Biochemist: The target is a PTS EIIA type-4 domain-containing protein from Lachnospiraceae, and the binder is a nanobody. Both chains are numbered sequentially from their first residue, so these are not standard antibody numbers.

Target sequence: MTGIIVTGHGTFPEGILSAVSLVAGKPDNTEAVNFEMGQSSEDLKDSMAKAMESLEGDEILILADLVGGTPFNTAAALRKARTDKRIKVIAGVNMAAMVEAVFSRPMYGLDELAVALLAAGREGLRDLDALDSEEEAPEFEDGL

Starting nanobody: EVQLVESGGGLVQAGGSLRLSCVASGIGSEMKLMAWYRQPPGNERDWVATIRRDGTKYADSVKGRFTVSRDNAKNTLYLQMNSLEPEDTATYYCWDVDEDIWGQGTLVTVSS

In silico complex, binder last:
Amino acid sequence: MTGIIVTGHGTFPEGILSAVSLVAGKPDNTEAVNFEMGQSSEDLKDSMAKAMESLEGDEILILADLVGGTPFNTAAALRKARTDKRIKVIAGVNMAAMVEAVFSRPMYGLDELAVALLAAGREGLRDLDALDSEEEAPEFEDGL
Amino acid sequence: EVQLVESGGGLVQAGGSLRLSCVASGIGSEMKLMAWYRQPPGNERDWVATIRRDGTKYADSVKGRFTVSRDNAKNTLYLQMNSLEPEDTATYYCWDVDEDIWGQGTLVTVSS
């Protein structure tokens, strides 16, 4: 089963995994790696490497908050250095992508999982105005 | 507006089985992402299982004993509970995650 590392600024990784855990339970073979105020890029690299060692298997999906940020660049560097692993790095993850990853991971290898996750993430970022294309307009959206 | 109504709870002996139902009514319910939670007496609600169109996940404590299924024609979610243990005693709730609506719950009591 593909291992997952979620990384990003502040507590974004713990936060998104908290939301996933509420919706679909704590995901197996998955680690959060925060990049918080006061950490160096080397601290992050060490944390990410430790997370990688705790995961089972040789296929790893690293999900980052932003393209070009320190978590993303650190993941890219580790991918280059770790020739013993197959690693994909994807940025801009959201809840739709995370839920897709959790449900599709048992059925897919790394490459197929990445395709499914990207599609779900893109589809999951929706404008309310686009949702009412079948009606004149929604009266309201009422959530808690 | 969507409403969820759980049913099928009751008193059962340890080792027994029950099937819970959660019927969704109202306009707009698609039941895309549904969950079962349970609240043991005096405790917080615990996650039991989540079903999506293409998969289901279970809490470790119920894996292999509980099964979630769905009948889309009837807008009904089921929880089949087998090999029940006293620790399964709880009020069981269904949750429509997309609509953020909970049912009122159905009580399951498992006696020794």
């Amino acid at each position: 089963m593909t291992g997952i590392i979620v990384t990003g600024h502040g507590t974004f990784p713990e936060g998104i995994l908290s939301a996933v855990s509420l919706v679909a339970g704590k995901p197996d073979n998955t680690e959060a790696v925060n990049f918080e105020m006061g950490q160096s890029s080397e601290d992050l690299k060490d944390s990410m490497a430790k997370a990688m060692e705790s995961l089972e298997g040789d296929e790893i999906l690293i999900l980052a908050d932003l393209v070009g940020g320190t978590p993303f660049n650190t993941a890219a560097a580790l991918r280059k250095a770790r020739t013993d692993k197959r690693i994909k790095v994807i940025a801009g993850v959201n809840m739709a992508a995370m839920v897709e990853a959790v449900f599709s991971r048992p059925m897919y290898g790394l490459d197929e999982l990445a395709v499914a996750l990207l599609a779900a993430g893109r589809e999951g970022l929706r404008d309310l105005d686009a949702l009412d294309s079948e009606e004149e307009a929604p009266e309201f959206e009422d959530g808690l | 507006e969507v409403q969820l109504v759980e049913s099928g709870g009751g008193l059962v002996q340890a080792g027994g089985s029950l099937r819970l139902s959660c019927v969704a009514s109202g306009i707009g319910s698609e039941m895309k992402l549904m969950a079962w939670y349970r609240q043991p007496p005096g405790n917080e609600r615990d996650w039991v299982a989540t079903i999506r169109r293409d998969g289901t996940k279970y809490a470790d404590s119920v894996k292999g004993r509980f099964t979630v299924s769905r009948d889309n024609a009837k807008n009904t979610l089921y929880l089949q509970m087998n090999s029940l243990e006293p620790e399964d005693t709880a009020t069981y709730y269904c949750w429509d995650v997309d609509e953020d609506i909970w049912g009122q719950g159905t009580l399951v009591t498992v006696s020794s």

How does this starting design sit?

Structural biologist: It covers a mostly greasy patch on the target. In CDR1, L33 lies against target V23 and F103. In CDR2, T50 packs on V23, A24 and F103, and its side chain hydrogen-bonds to the backbone of V23. R52 forms a salt bridge with target E100 and rests on F103, while K57 leans on A24, V102 and F103. CDR3 adds W95 against L22 and V97 against V23. Two framework residues help: the Y37 side chain hydrogen-bonds to the backbone of L22, and W47 packs on A24 and G25.

Biochemist: How firmly is any of this known?

Structural biologist: The structures and the changes in binding are all computed, with nothing measured, so whether any of these designs really binds is unknown.

Biochemist: Start in CDR2, with R52→S. What happens?

Structural biologist: This replacement is predicted to impair binding, so the starting design stays the reference. R52 had paired with E100 and covered part of F103. With serine there, the model no longer settles on a dependable placement, so no new contacts can be read. A likely reason is size: serine is too short to cover what arginine covered.

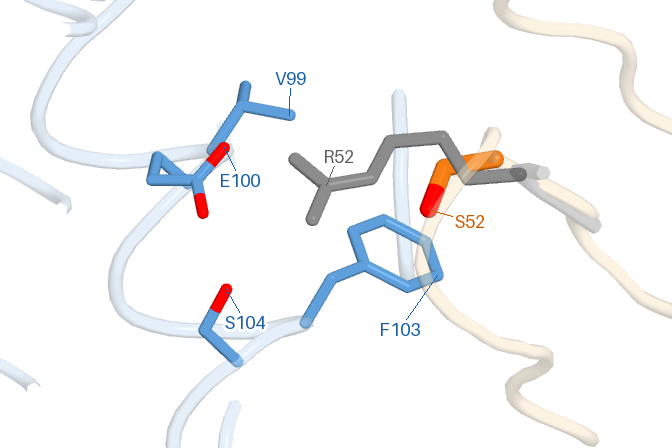
Close-up of R52→S, with the old side chain in gray, the new one in orange and target residues V99, E100, F103 and S104 in blue. Throughout, dashed lines are the polar contacts of just the one model drawn; the text goes by what most predictions agree on, which may be fewer bonds.

Biochemist: Next is the far end of CDR2, K57→R.

Structural biologist: Binding is predicted to improve, and R57 is carried into the reference. The lysine packed on A24, V102 and F103. The arginine still lies on V102 and F103, and its side chain now hydrogen-bonds to the backbone of A24, G25 and K26, where the target's helix gives way to a loop. Arginine can form several hydrogen bonds at once, which probably suits this stretch of backbone.

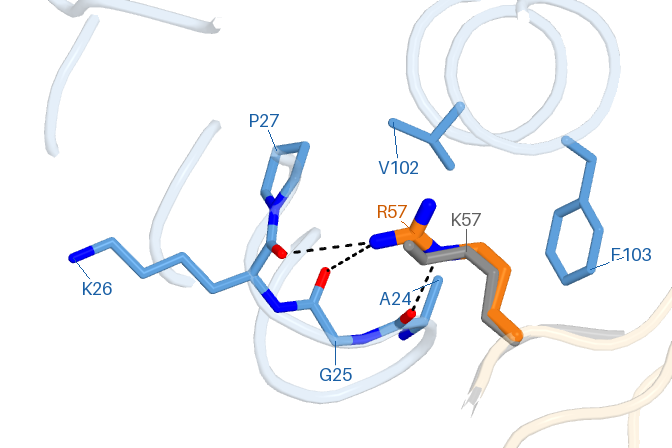
Close-up of K57→R, with target residues A24, G25, K26, P27, V102 and F103.

Biochemist: Now a pair: L33→A in CDR1 together with R57→S in CDR2.

Structural biologist: The pair is predicted to diminish binding greatly, and the reference is unchanged. L33 had packed on F103, and R57 had held the A24–K26 backbone while covering V102 and F103. The modelled complex is too uncertain to show what the new residues touch. Both side chains shrink, so lost coverage is a plausible cause, but the two effects can't be separated.

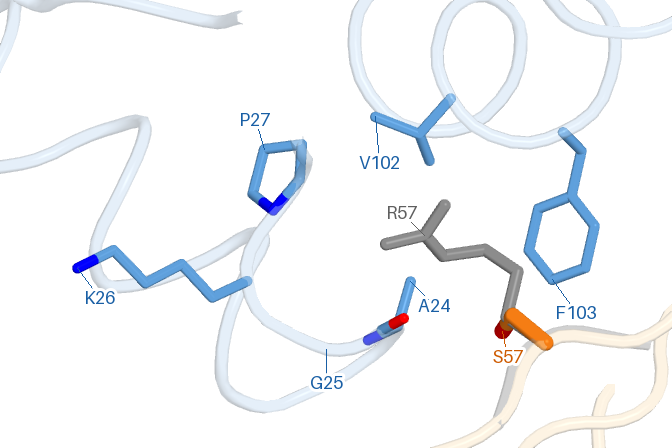
Close-up of R57→S, laid onto the earlier design's pose, with target residues A24, G25, K26, P27, V102 and F103.

Biochemist: Another pair: E30→N in CDR1 and G55→M in CDR2.

Structural biologist: Together they are predicted to boost binding, and both join the reference. Residue 30 has no steady contact with the target before or after. At 55, glycine only grazed F103, whereas methionine packs on F103 and M107. Nearby, R52 now also packs on V99 and E100, and the binder's R53 gains a salt bridge with E100. The added greasy surface at 55 may well help, though the pair was never split.

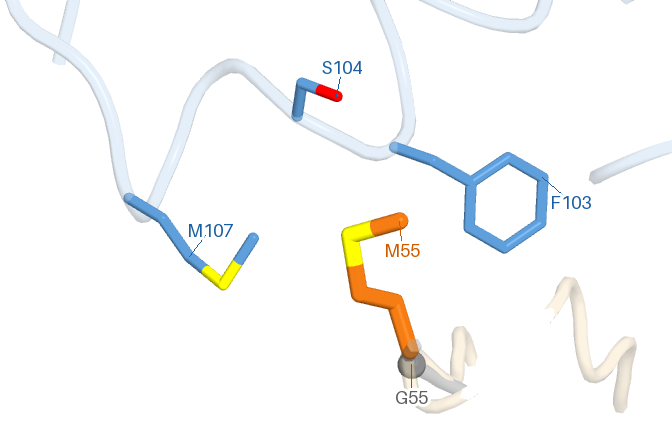
Close-up of G55→M, with target residues F103, S104 and M107.

Biochemist: What about M55→G combined with R57→I?

Structural biologist: Binding is predicted to fall sharply, so neither is kept. M55 had covered F103 and M107. R57 had gripped the backbone of A24, G25 and K26 and packed on V102 and F103. No trustworthy arrangement emerges for the new pair. Glycine has no side chain to cover the patch, and isoleucine can't hydrogen-bond through its own, so either loss could contribute.

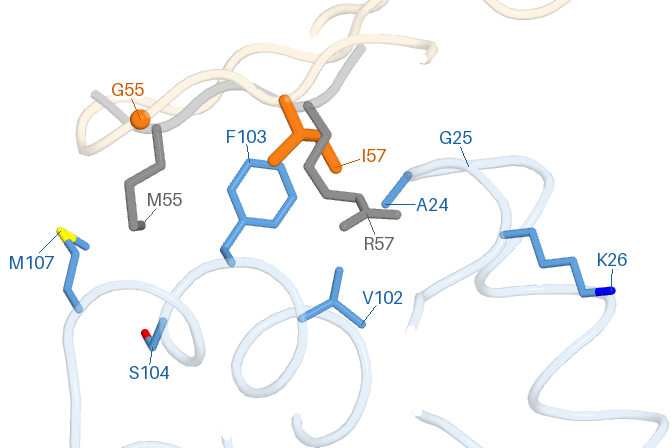
Close-up of R57→I and M55→G, with target residues A24, G25, K26, V102, F103, S104 and M107.

Biochemist: Turn to CDR3, with W95→D.

Structural biologist: That replacement is predicted to impair binding, and W95 stays in the reference. The tryptophan packed on target L22, while the aspartate makes no lasting contact. R52 also loses its packing on V99. The likely explanation is polarity: a small, charged side chain is a poor partner for a leucine.

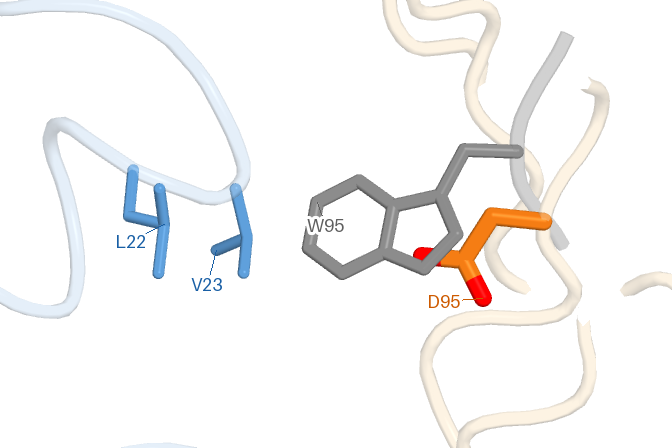
Close-up of W95→D, with target residues L22 and V23.

Biochemist: Back to position 52, this time with R52→Y.

Structural biologist: Tyrosine is predicted to improve binding, and Y52 enters the reference. R52 had packed on V99, E100 and F103 and formed a salt bridge with E100. Y52 keeps all three packing contacts and swaps the salt bridge for a hydrogen bond to E100. R57 loses its hydrogen bond to the backbone of G25 but keeps those to A24 and K26. A flat aromatic ring probably suits the greasy surface of V99 and F103, and R53 still supplies a positive charge to E100.

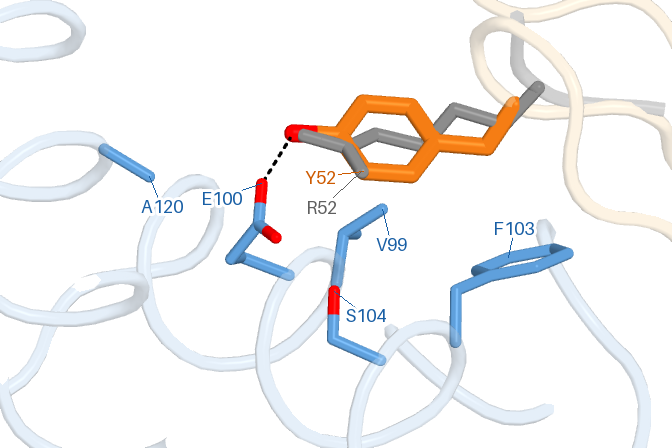
Close-up of R52→Y, with target residues V99, E100, F103, S104 and A120.

Biochemist: Two CDR2 replacements together: T50→I and Y52→F.

Structural biologist: The prediction is a large loss of binding, and the reference stands. T50 had hydrogen-bonded to the backbone of V23 and packed on A24 and F103, while Y52 had touched V99, E100 and F103. The new interface can't be placed reliably. Both replacements remove a hydroxyl that was hydrogen-bonding, but this pair alone doesn't show which one matters.

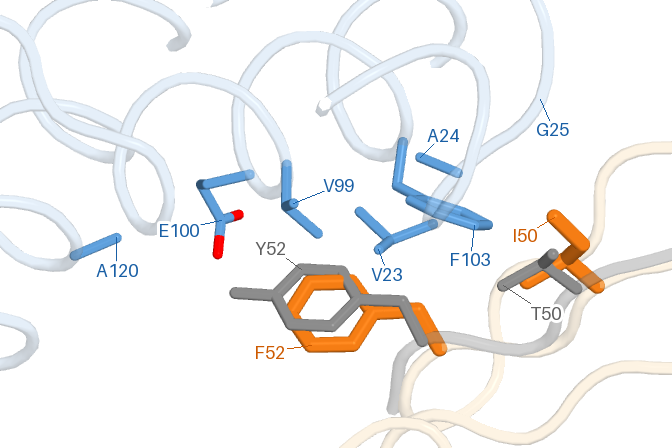
Close-up of Y52→F and T50→I, with target residues V23, A24, G25, V99, E100, F103 and A120.

Biochemist: Then L33→F with R57→A.

Structural biologist: This combination is predicted to impair binding, so it isn't carried forward. L33 had only brushed V99, and F33 packs on both V23 and V99. W47 also gains packing on V23 and a hydrogen bond to its backbone, and T50 trades A24 for V23. At 57, however, alanine keeps only F103, losing V102 and the hydrogen bonds to the A24 and K26 backbone. Those losses probably outweigh the gains, although the pair wasn't separated.

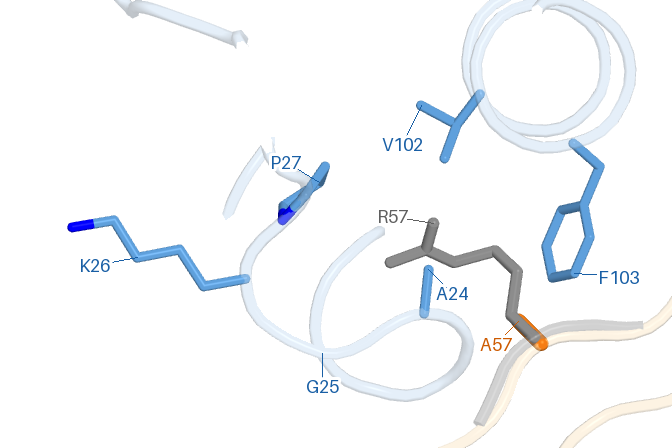
Close-up of R57→A, with target residues A24, G25, K26, P27, V102 and F103.

Biochemist: Try L33→Y in CDR1 and R53→F in CDR2.

Structural biologist: Together they are predicted to diminish binding greatly, and both are dropped. L33 had little contact to lose, but R53 had a salt bridge with E100. The model can't position the altered interface with any assurance. Phenylalanine has no charge to offer E100, which may be part of the problem, and the share due to L33→Y is unknown.

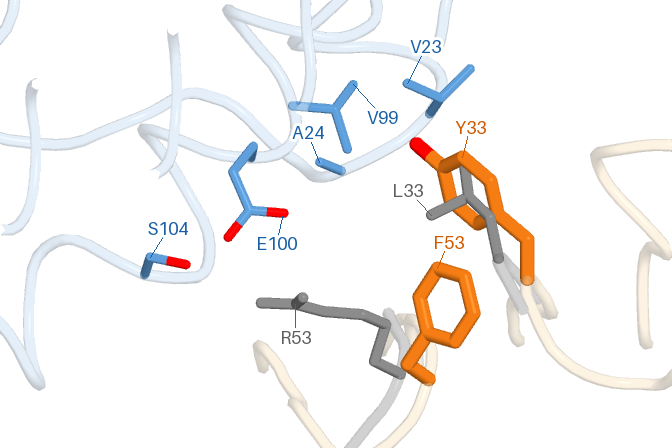
Close-up of R53→F and L33→Y, with target residues V23, A24, V99, E100 and S104.

Biochemist: Position 57 again, now alone: R57→V.

Structural biologist: Binding is predicted to drop steeply, and R57 remains. The valine does find greasy neighbors, packing on A24 and F103. What disappears is the packing on V102 and both side-chain hydrogen bonds, to the backbone of A24 and K26. Valine is short and has no polar end, which likely explains the fall. With no second edit involved, the loss belongs to this position.

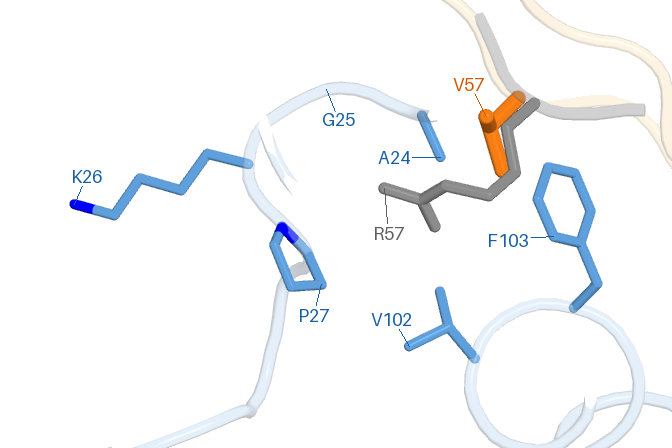
Close-up of R57→V, with target residues A24, G25, K26, P27, V102 and F103.

Biochemist: And S29→A, in CDR1?

Structural biologist: It is predicted to leave binding about where it was, so the reference is kept. Neither serine nor alanine makes a steady contact with the target, which fits the flat result.

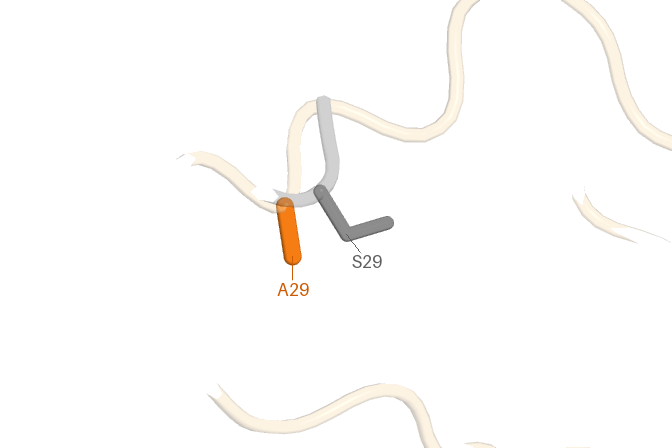
Close-up of S29→A, with no target residue close enough to be drawn.

Biochemist: Another pair: L33→Y and M55→L.

Structural biologist: This one is predicted to cut binding heavily, and neither replacement stays. Y33 packs on V23 and V99, more than L33 managed. M55 had packed on F103 and S104, and L55 packs on F103 and M107. Meanwhile Y52 loses its hydrogen bond to E100 and its packing there, and the binder's D60 comes near target D28, two like charges. These mixed changes don't clearly account for so large a drop.

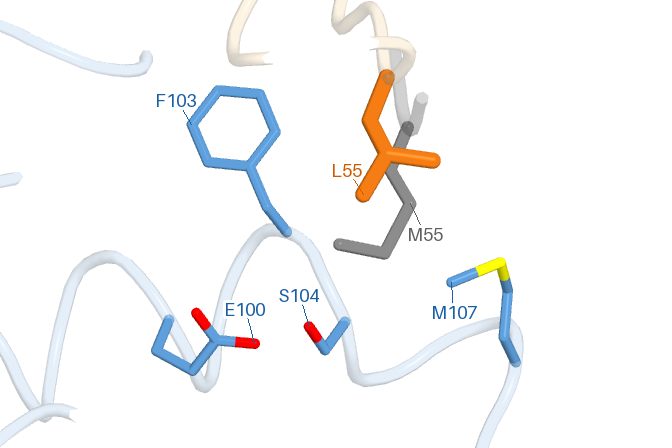
Close-up of M55→L, with target residues E100, F103, S104 and M107.

Biochemist: Y52→F appeared earlier with a partner. What does it do alone?

Structural biologist: Alone, it is predicted to make essentially no difference, and Y52 stays. The phenylalanine still packs on V99, E100 and F103, and only the hydrogen bond to E100 goes. The ring therefore seems to matter more than the hydroxyl. It also shifts suspicion for the earlier failed pair toward T50→I, alone or in combination.

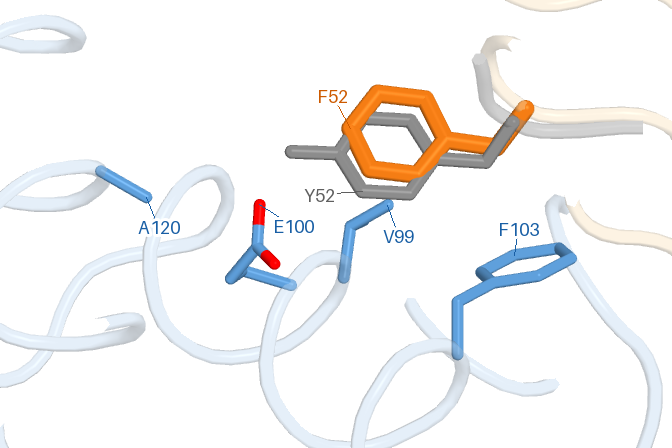
Close-up of Y52→F, with target residues V99, E100, F103 and A120.

Biochemist: Now T50→F in CDR2 with V97→L in CDR3.

Structural biologist: The pair is predicted to impair binding badly, and the reference holds. T50 had hydrogen-bonded to the V23 backbone and packed on A24 and F103, and V97 had packed on V23. No reliable contacts can be read for the replacements. Phenylalanine is much bulkier than threonine and can't make that side-chain hydrogen bond, a plausible reason, but the part played by V97→L is unresolved.

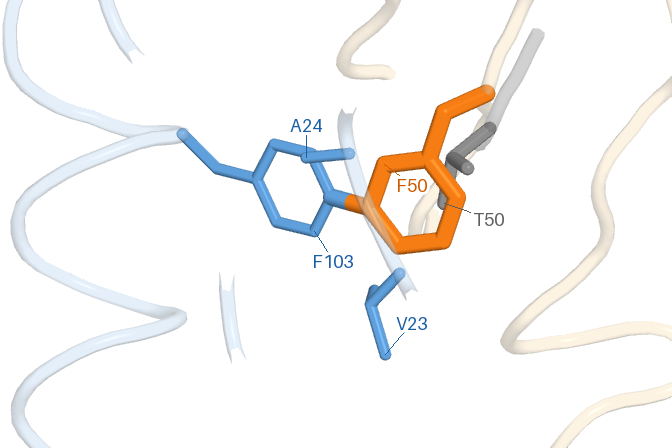
Close-up of T50→F, with target residues V23, A24 and F103.

Biochemist: Next, L33→F with T50→S.

Structural biologist: This pair is predicted to boost binding, and both replacements enter the reference. L33 had barely met V99, while F33 packs on V23, V99 and F103. S50 keeps the hydrogen bond to the V23 backbone and the packing on F103, giving up A24. Y52 loses its hydrogen bond to E100 and its packing there, and D60 sits near D28. The larger aromatic surface at 33 probably helps, though the two edits weren't tested apart.

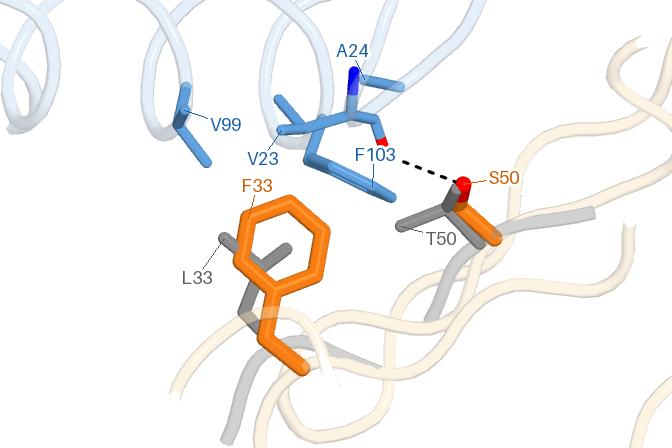
Close-up of T50→S and L33→F, with target residues V23, A24, V99 and F103.

Biochemist: So which candidate finishes as the best?

Structural biologist: That last one. It carries E30→N, L33→F, T50→S, R52→Y, G55→M and K57→R, and its predicted binding is far better than the starting design's.

Final nanobody: EVQLVESGGGLVQAGGSLRLSCVASGIGSNMKFMAWYRQPPGNERDWVASIYRDMTRYADSVKGRFTVSRDNAKNTLYLQMNSLEPEDTATYYCWDVDEDIWGQGTLVTVSS

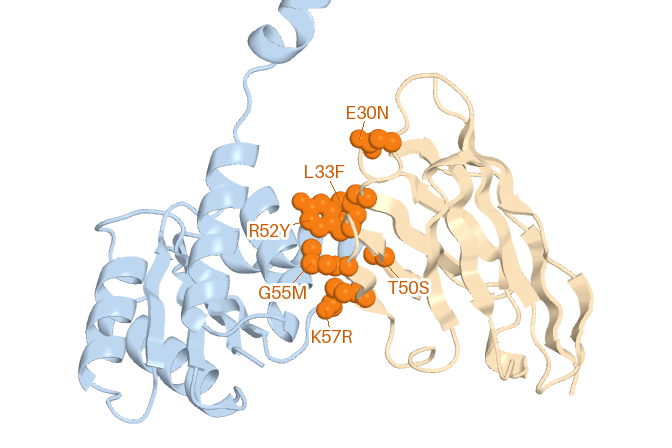
The whole final complex, with the target in pale blue, the binder in pale orange and the side chains that differ from the start as orange spheres.

Biochemist: What does this target want from a binder?

Structural biologist: The predictions favor a greasy, largely aromatic surface over V23, V99 and F103, with polar groups at a few precise points. Position 57 gives the clearest lesson: it wants a long side chain with a polar end, and arginine is favored over lysine. Valine alone is costly there, and serine, isoleucine and alanine all appeared in losing pairs.

Position 52 favors an aromatic ring. Tyrosine and phenylalanine come out about equal, arginine is weaker, and serine in arginine's place is worse still. Position 95 should keep its tryptophan against L22, since aspartate there is unfavorable.

Other positions carry more doubt. At 50, a small side chain with a hydroxyl, serine or threonine, can reach the V23 backbone; isoleucine and phenylalanine are best avoided, though both were tried only in pairs. At 33, phenylalanine looks good beside S50, while tyrosine failed in both of its pairs and alanine in its only one. Methionine at 55 seems useful over F103 and M107, and glycine or leucine looks riskier, again from pairs alone. R53 is worth keeping opposite E100, because its only replacement, phenylalanine, came in a failing pair.

Y37, W47 and V97 also contact the target in the final model. The first two were never varied, and V97 was changed only alongside T50, so the case for keeping them rests on their contacts. Position 29 appears free to vary. The closeness of D60 to D28, and of R57 to target R105, puts like charges near each other; neither was tested directly, so each remains an open question.